# Antibody Fv variants against a Leptospira ASCH domain-containing protein

Target, an ASCH domain-containing protein from Leptospira: MKIISFANTSPAFIAKEKSVTRRNWKNDYAKRFKKNELIQGWNRSPRFKGKPIGIIRLIETPYQENTFLMPEDDYAKEGFKYLDQSPHLKTGSYKDKNLKKFFEEWKQSAVLLWVVRFEYVEVFK

Starting Fv (heavy chain H: and light chain L:, each numbered sequentially; target residues take no prefix): VH: QVQLQQSGPRLVRPSQTLSLTCAISGDSVTNTAIFWSWIRQSPSRGLEWLGRTYYTSRWKNDYAVSVKSRITVNPDTSRNQFTLQLNSVTPEDTALYYCARRSRRSGDPNAGLAYWGQGTLVTVSS VL: QSALTQPASVSGSPGQSITISCTGTSSSGIIWNLVSWYQQHPDKAPKVLLYEVSRRASGVSSRFSGSKSGNTASLTISGLQAEDQADYHCSSAARQTEIVFGGGTKLTVL

Folding the sequences together gives this model.
């Protein structure tokens, strides 16, 4: 079972407030992921002593999209809205950051990323 | 195969509403990967993007600043089509109107404005 | 007038290479990595040639190539053929969520 780490968005993942993530993956790696595949969500990678925090199902095969074109709704689906409303849960580089502003800057950076859309199977306690 | 078929009147009087329809086959108007767009072409202005409708978790629209006070683009999911309405037309709105399908996704071999309707020449005249 | 400027016309002989430019300003807000190019023959709808600067659309010949540098995108057509005689349009997104087109370039093959 493949792993995806959610790092600073892990609190939004645990709250089931994150349903999309964007990755700068190499094409060969990204193409190994498929619609309906089960993926383990982790708070950090195993290399950094992370732990599993749940299981997700991909609702479509990952696809590439320029960040300029990201839907407005993805501010919420990336978990940024939840974290902006719960600032005590912000960690690392997100601490004291306005994530709405970060989302808008990310759009303007106009970079090509792999989009992973998912639903929850289970969140671990 | 995706096809876009346009329909609507070719003559419109000044101050009235221009209305055009774009019927879609081979795809769904609710396809979340797609911008459903209207473009027009005239000798004086060249190609001019007018606006789009698209579905994510809800229907959204973006309109060109030059027409946004007069334009509406609506989906019709039951007929698998989308429409253009342009209010209060003047002779300056005389143009060849196209609908088009643009994929939001990179790496799609049909990305960009790969599918265009056949075009509808609309004349705005007394 | 468009935020994207193209030459009004270019010409070349069969077998030559030509380049069509598409230029904006730093203030125009053009998203250069989203530039597309369209070919349009008389009385026909535009046909996409390139998207995202240099990616060829399905079925488009490798004679068509694209690049960008600074505030300019370029379409290069190598090995000119008579059927390449057409109008060529560049397009991209602008930061106000609009799509803009260049004024178009008429290519004549002599």

All structures and binding outcomes here were predicted by computation, and none was measured in an assay.

Candidate 1. L:Arg95 to Lys changed a CDR-L3 residue that only grazed Phe68 and Gln108 of the target. Carrying this mutation, the binder was predicted to be about unchanged in binding, and the starting design remained the running best. The lysine made no lasting target contact, and H:Arg104 no longer sat near the like-charged Arg117. Exchanging one long, positive side chain for another probably mattered little at this peripheral site.

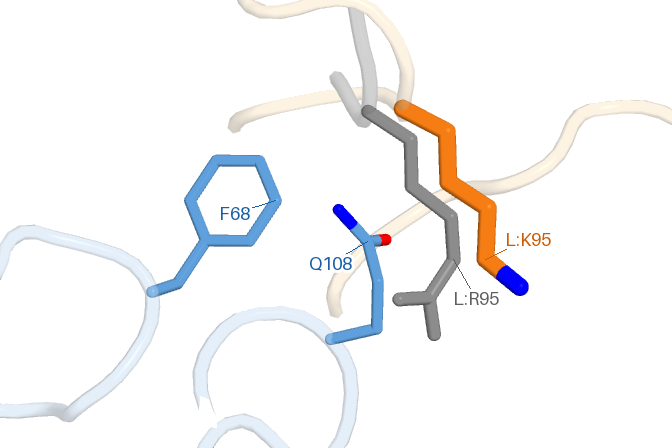
L:Arg95 to Lys, with the old side chain in gray, the new one in orange, and target residues Phe68 and Gln108 in blue. In every panel, a dashed line is a polar contact in that particular model; the discussion ignores those that don't recur across predictions.

Candidate 2. H:Arg105 to Met replaced a CDR-H3 residue that formed a salt bridge with Glu60, in a target loop, and lay against Tyr63, in a strand. The variant was expected to bind far less tightly than the running best and was dropped. Methionine kept the Tyr63 contact but could not pair with Glu60. Extra packing by H:Thr56 on Asp73 and H:Arg104 on Leu69 apparently did not make up for the salt bridge.

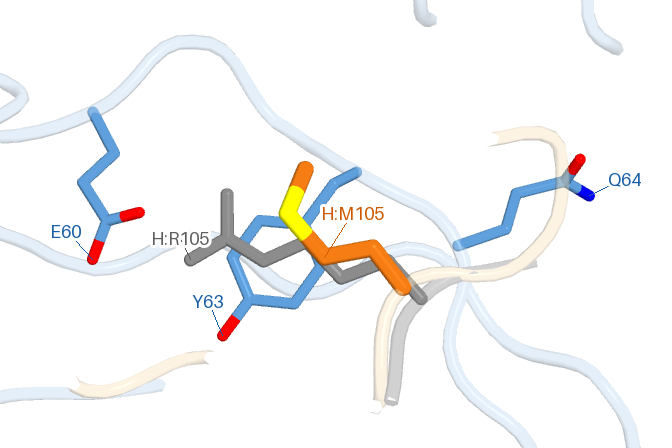
H:Arg105 to Met, with target residues Glu60, Tyr63 and Gln64.

Candidate 3. L:Leu34 to His altered a CDR-L1 residue nestled against Asn66, Phe68 and Leu69. With histidine in place, the modelled binder underperformed the running best, so leucine stayed. Histidine only brushed Leu69, suggesting that a flat, polar ring suited this largely hydrophobic patch poorly.

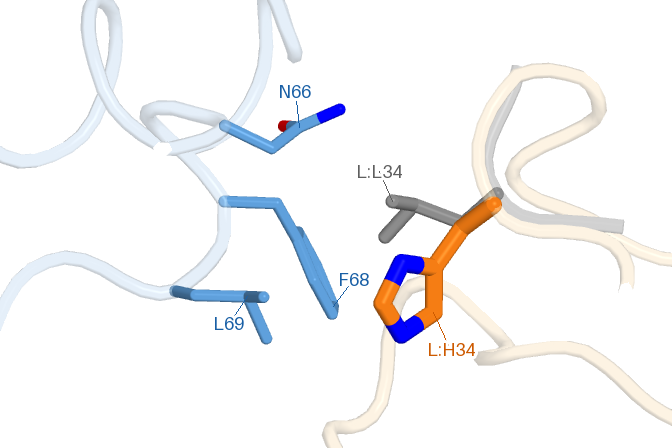
L:Leu34 to His, with target residues Asn66, Phe68 and Leu69.

Candidate 4. H:Arg104 to Trp replaced a CDR-H3 arginine that formed a salt bridge with Glu65, rested on Pro71 and lay close to Arg117. As a result, computed affinity fell sharply, and the mutation was discarded. No reliable bound structure emerged. The lost charge pair and the bulk of the rigid indole were both possible causes.

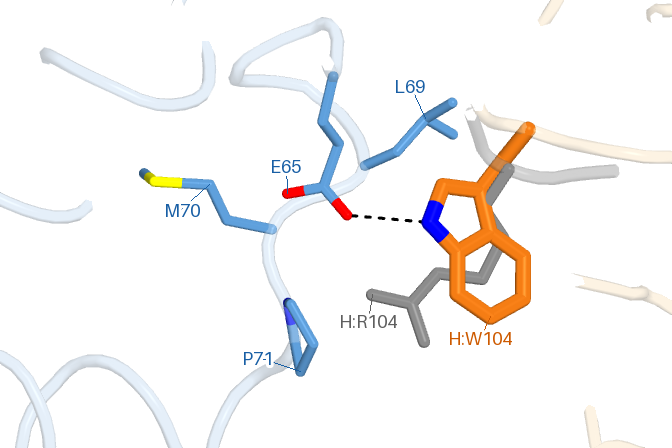
H:Arg104 to Trp, with target residues Glu65, Leu69, Met70 and Pro71.

Candidate 5. H:Ser106 to Met changed a CDR-H3 residue that shared a backbone-to-backbone hydrogen bond with Gln64 and touched both Gln64 and Leu112, on target strands. Carrying methionine, the binder was greatly impaired in predicted binding relative to the running best, and serine was retained. Methionine preserved those interactions and also reached Glu65 and Asn66, so the contacts did not explain the loss. The longer side chain may have been crowded where the two backbones met.

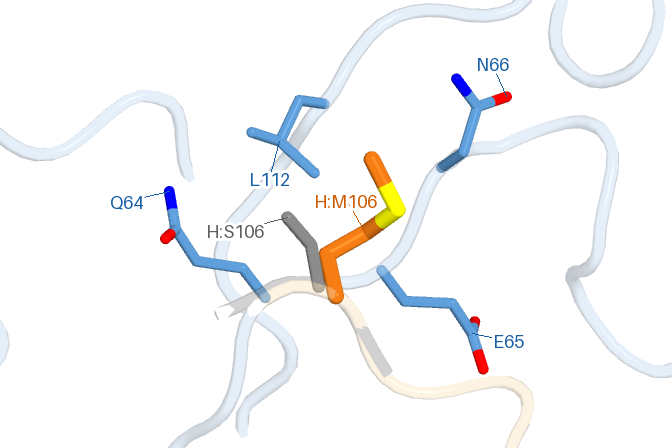
H:Ser106 to Met, with target residues Gln64, Glu65, Asn66 and Leu112.

Candidate 6. H:Arg104 to Tyr put a phenol ring in place of the arginine that contacted Glu65 and Pro71. This variant was predicted to bind much less tightly than the running best and was set aside. It could not be placed on the target with confidence. Tyrosine is smaller than tryptophan, so the missing charge or flexibility may have mattered as well as size.

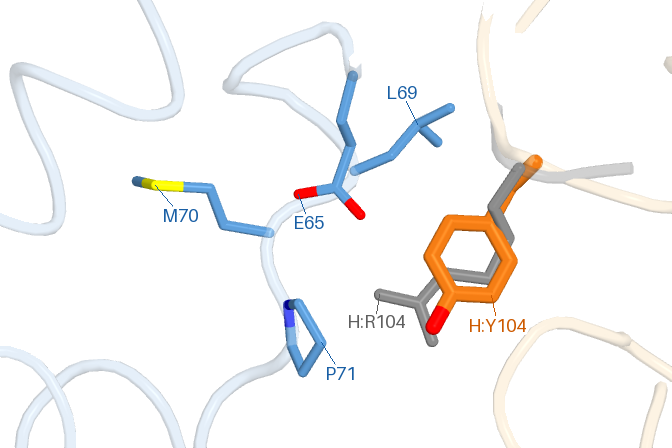
H:Arg104 to Tyr, with target residues Glu65, Leu69, Met70 and Pro71.

Candidate 7. H:Arg105 to Gly removed the side chain that engaged Glu60 and Tyr63. With glycine in place, the binder fell far short of the running best in the prediction and was not kept. Its binding geometry was uncertain. Glycine could supply neither the charge nor the packing, and it may also have loosened the loop.

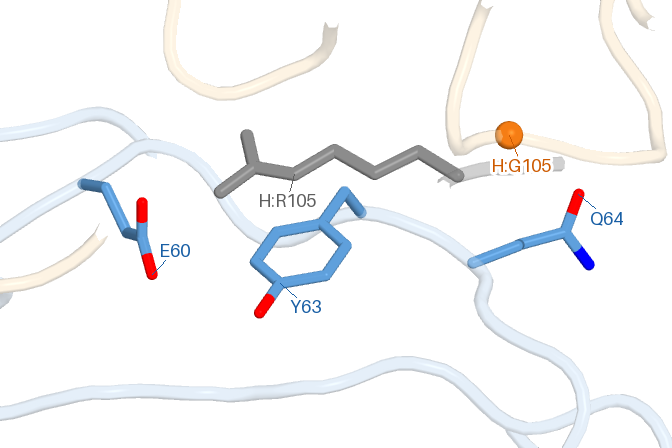
H:Arg105 to Gly, with target residues Glu60, Tyr63 and Gln64.

Candidate 8. H:Arg105 to Leu exchanged the same partner of Glu60 and Tyr63 for a branched hydrophobic residue. Predicted affinity decreased steeply as a result, and arginine stayed. There was no dependable model of the complex, but leucine, like methionine, had no charge to offer Glu60, which was a likely cause.

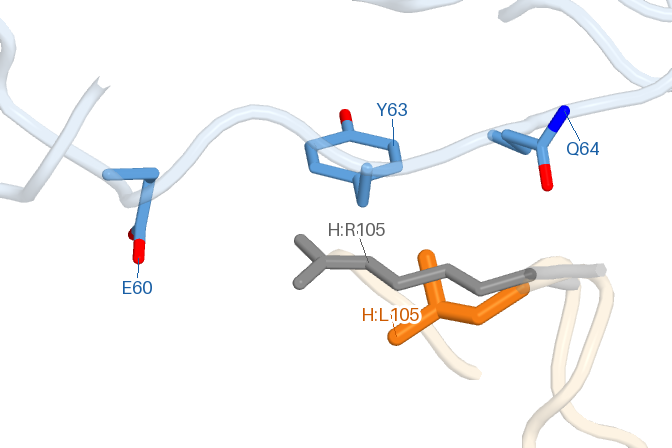
H:Arg105 to Leu, with target residues Glu60, Tyr63 and Gln64.

Candidate 9. H:Arg102 to Tyr changed a CDR-H3 residue in only glancing contact with Leu69. Carrying tyrosine, the binder was improved in predicted binding and became the running best. The tyrosine also touched Leu69 only lightly, but H:Arg104 now settled against Leu69 and was no longer close to Arg117. The benefit may therefore have been indirect, through a better-seated loop with less crowding of positive charge.

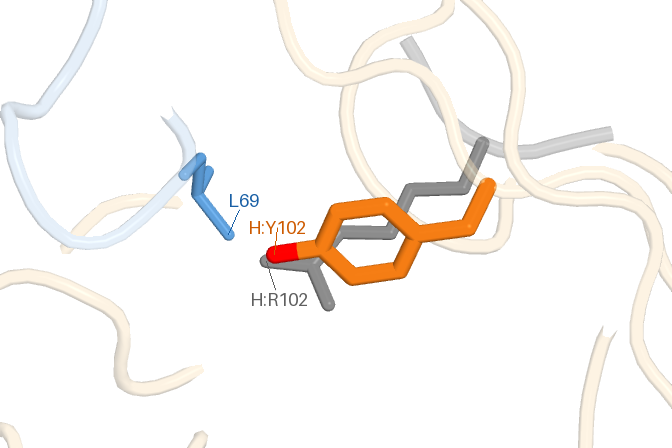
H:Arg102 to Tyr, with target residue Leu69.

Candidate 10. H:Arg105 to Tyr, made with H:Tyr102 present, replaced the arginine that paired with Glu60 and leaned on Tyr63. The variant was expected to bind far more weakly than the running best and was rejected. Tyrosine hydrogen-bonded to Glu60 and still met Tyr63, while H:Arg104 lost a hydrogen bond to the Leu69 backbone. A neutral hydrogen bond was apparently no substitute for the salt bridge.

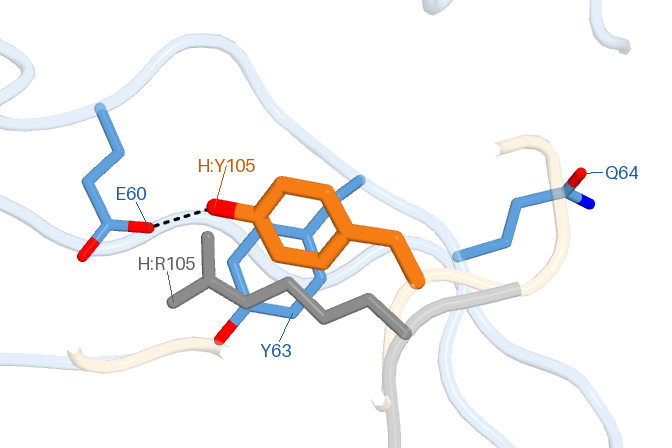
H:Arg105 to Tyr, with target residues Glu60, Tyr63 and Gln64.

Candidate 11. L:Leu34 to Ile moved the branch point of the side chain lying against Asn66, Phe68 and Leu69. With isoleucine in place, the binder was predicted to underperform the running best, and the mutation was dropped. Isoleucine kept Asn66 and Phe68 but lost Leu69, which suggested that shape mattered here along with hydrophobicity.

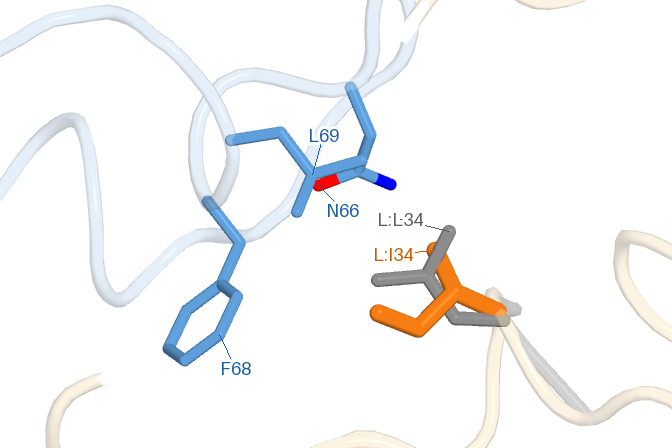
L:Leu34 to Ile, with target residues Asn66, Phe68 and Leu69.

Candidate 12. L:Arg95 to Ser shortened a residue that, in the running best, hydrogen-bonded to both the side chain and the backbone of Gln108. As a result, computed affinity increased, and this design, carrying H:Tyr102 and L:Ser95, became the running best. Serine gave up those bonds and merely skimmed Phe68, but neighbouring L:Gln96 now packed against Phe68 and hydrogen-bonded to Lys107. A small residue may have let CDR-L3 settle in a way that arginine and lysine did not.

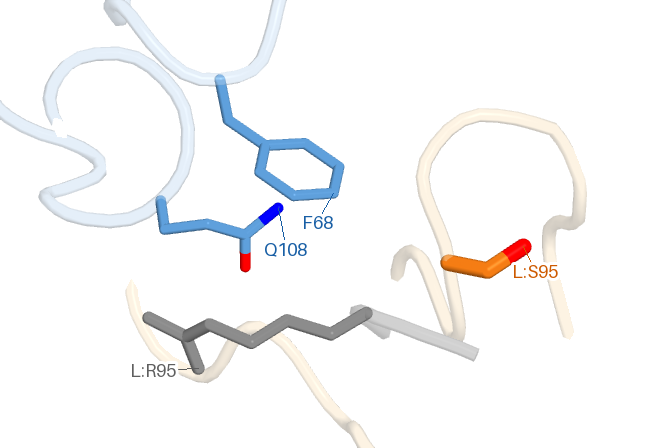
L:Arg95 to Ser, with target residues Phe68 and Gln108.

Candidate 13. L:Ala93 to Glu changed a CDR-L3 residue that sat against Phe68, in a target helix. Carrying glutamate, the binder was severely impaired in predicted binding compared with the running best, so alanine was kept. No trustworthy bound arrangement was found. A larger, charged group was probably hard to accommodate beside the aromatic ring.

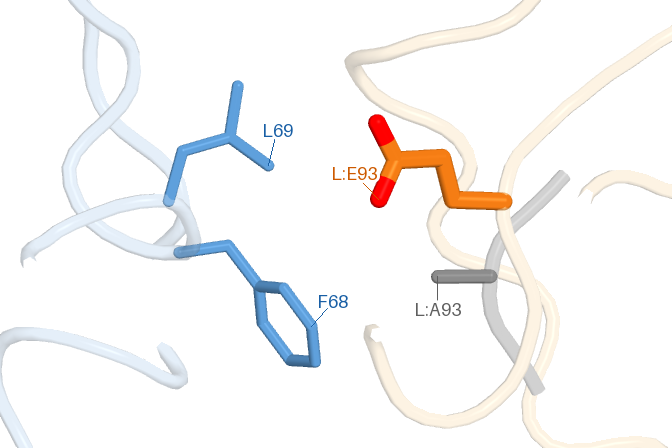
L:Ala93 to Glu, with target residues Phe68 and Leu69.

Candidate 14. L:Leu34 to Val shortened the side chain that spanned Asn66, Phe68 and Leu69. The variant was predicted to bind much less tightly than the running best and was not carried forward. Like isoleucine, valine touched Asn66 and Phe68 but missed Leu69. The contacts alone did not account for the larger penalty, which may have reflected its smaller hydrophobic surface.

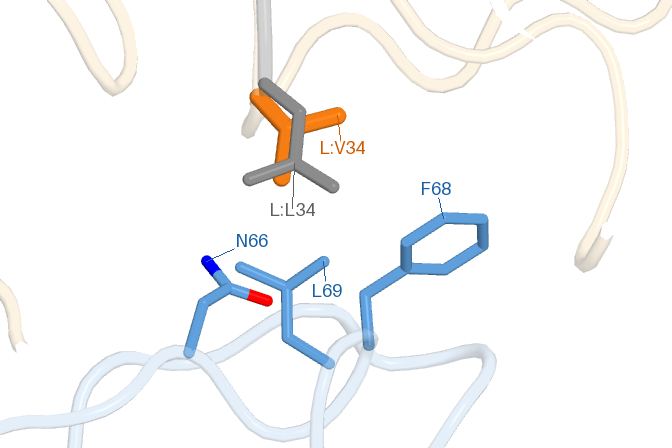
L:Leu34 to Val, with target residues Asn66, Phe68 and Leu69.

Candidate 15. H:Arg104 to Glu reversed the charge of a residue that by then lay against Leu69 and hydrogen-bonded to its backbone. With glutamate in place, the modelled binder trailed the running best by a wide margin and was discarded. Its position on the target was unresolved. The carboxylate could not donate hydrogen bonds as arginine did, and nearby Glu65 may have repelled it.

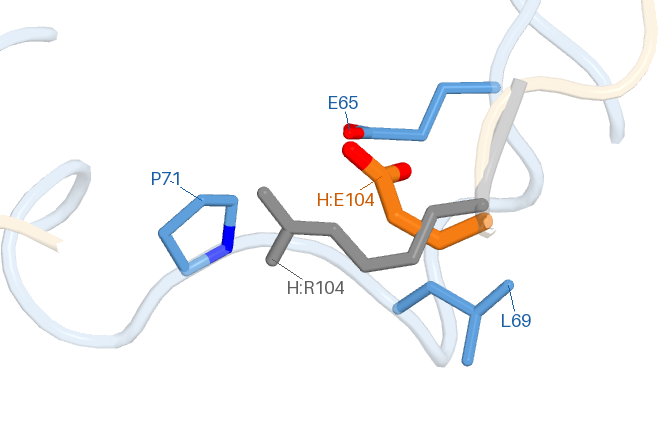
H:Arg104 to Glu, with target residues Glu65, Leu69 and Pro71.

Candidate 16. H:Gly107 to Thr added a side chain at a CDR-H3 position with no persistent target contact. As a result, predicted affinity rose above that of the running best, and the mutation was kept. Threonine hydrogen-bonded to the Gln64 backbone and packed against Gln64 and Trp114. It probably extended the hold of H:Ser106 on the target strand, and it may also have stiffened the loop.

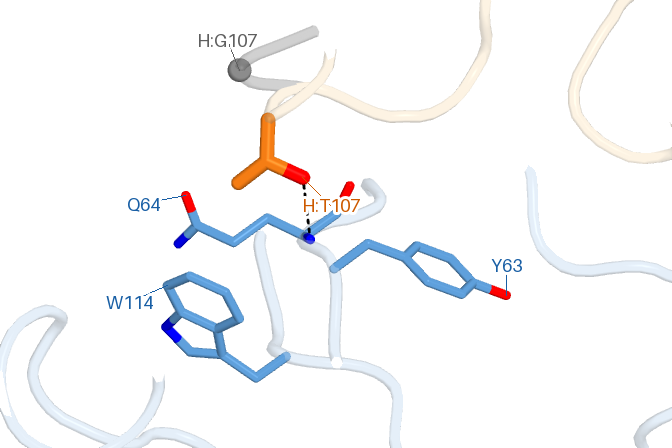
H:Gly107 to Thr, with target residues Tyr63, Gln64 and Trp114.

Candidate 16 was the best design overall. It combined H:Arg102 to Tyr, L:Arg95 to Ser and H:Gly107 to Thr, had a confidently modelled interface, and was predicted to bind far better than the starting Fv.

Final sequence: VH: QVQLQQSGPRLVRPSQTLSLTCAISGDSVTNTAIFWSWIRQSPSRGLEWLGRTYYTSRWKNDYAVSVKSRITVNPDTSRNQFTLQLNSVTPEDTALYYCARYSRRSTDPNAGLAYWGQGTLVTVSS VL: QSALTQPASVSGSPGQSITISCTGTSSSGIIWNLVSWYQQHPDKAPKVLLYEVSRRASGVSSRFSGSKSGNTASLTISGLQAEDQADYHCSSAASQTEIVFGGGTKLTVL

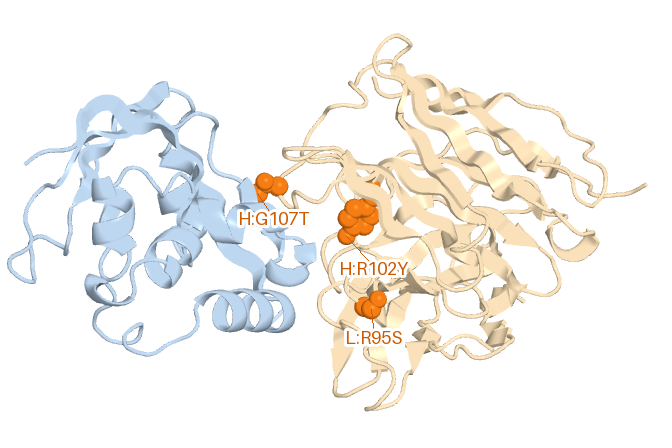
The final complex, with the target in pale blue, the binder in pale orange and the side chains that differ from the start as orange spheres.

The predictions favored a binder whose CDR-H3 followed the target strand at Tyr63 and Gln64. That meant arginine at H:105 to pair with Glu60, a small serine at H:106, and threonine at H:107 to bond with the Gln64 backbone and reach Trp114. They also favored close cover of the helical residues Phe68 and Leu69, with tyrosine at H:102 and arginine at H:104 against Leu69, leucine at L:34 across both, and a small alanine at L:93 against Phe68. Serine was preferred at L:95, apparently because it let L:Gln96 engage Phe68 and Lys107.

Other contacts in the final model were never tested by mutation. H:Thr56 and H:Ser57 hydrogen-bonded to Asp73, L:Asn33 to the Ala110 backbone and L:Arg55 to Gln64, while H:Thr56 rested on Pro71 and L:Ile31 on Phe68.

The predictions disfavored uncharged residues at H:105, aromatic or acidic ones at H:104, a long methionine at H:106, glutamate at L:93, and histidine or beta-branched residues at L:34.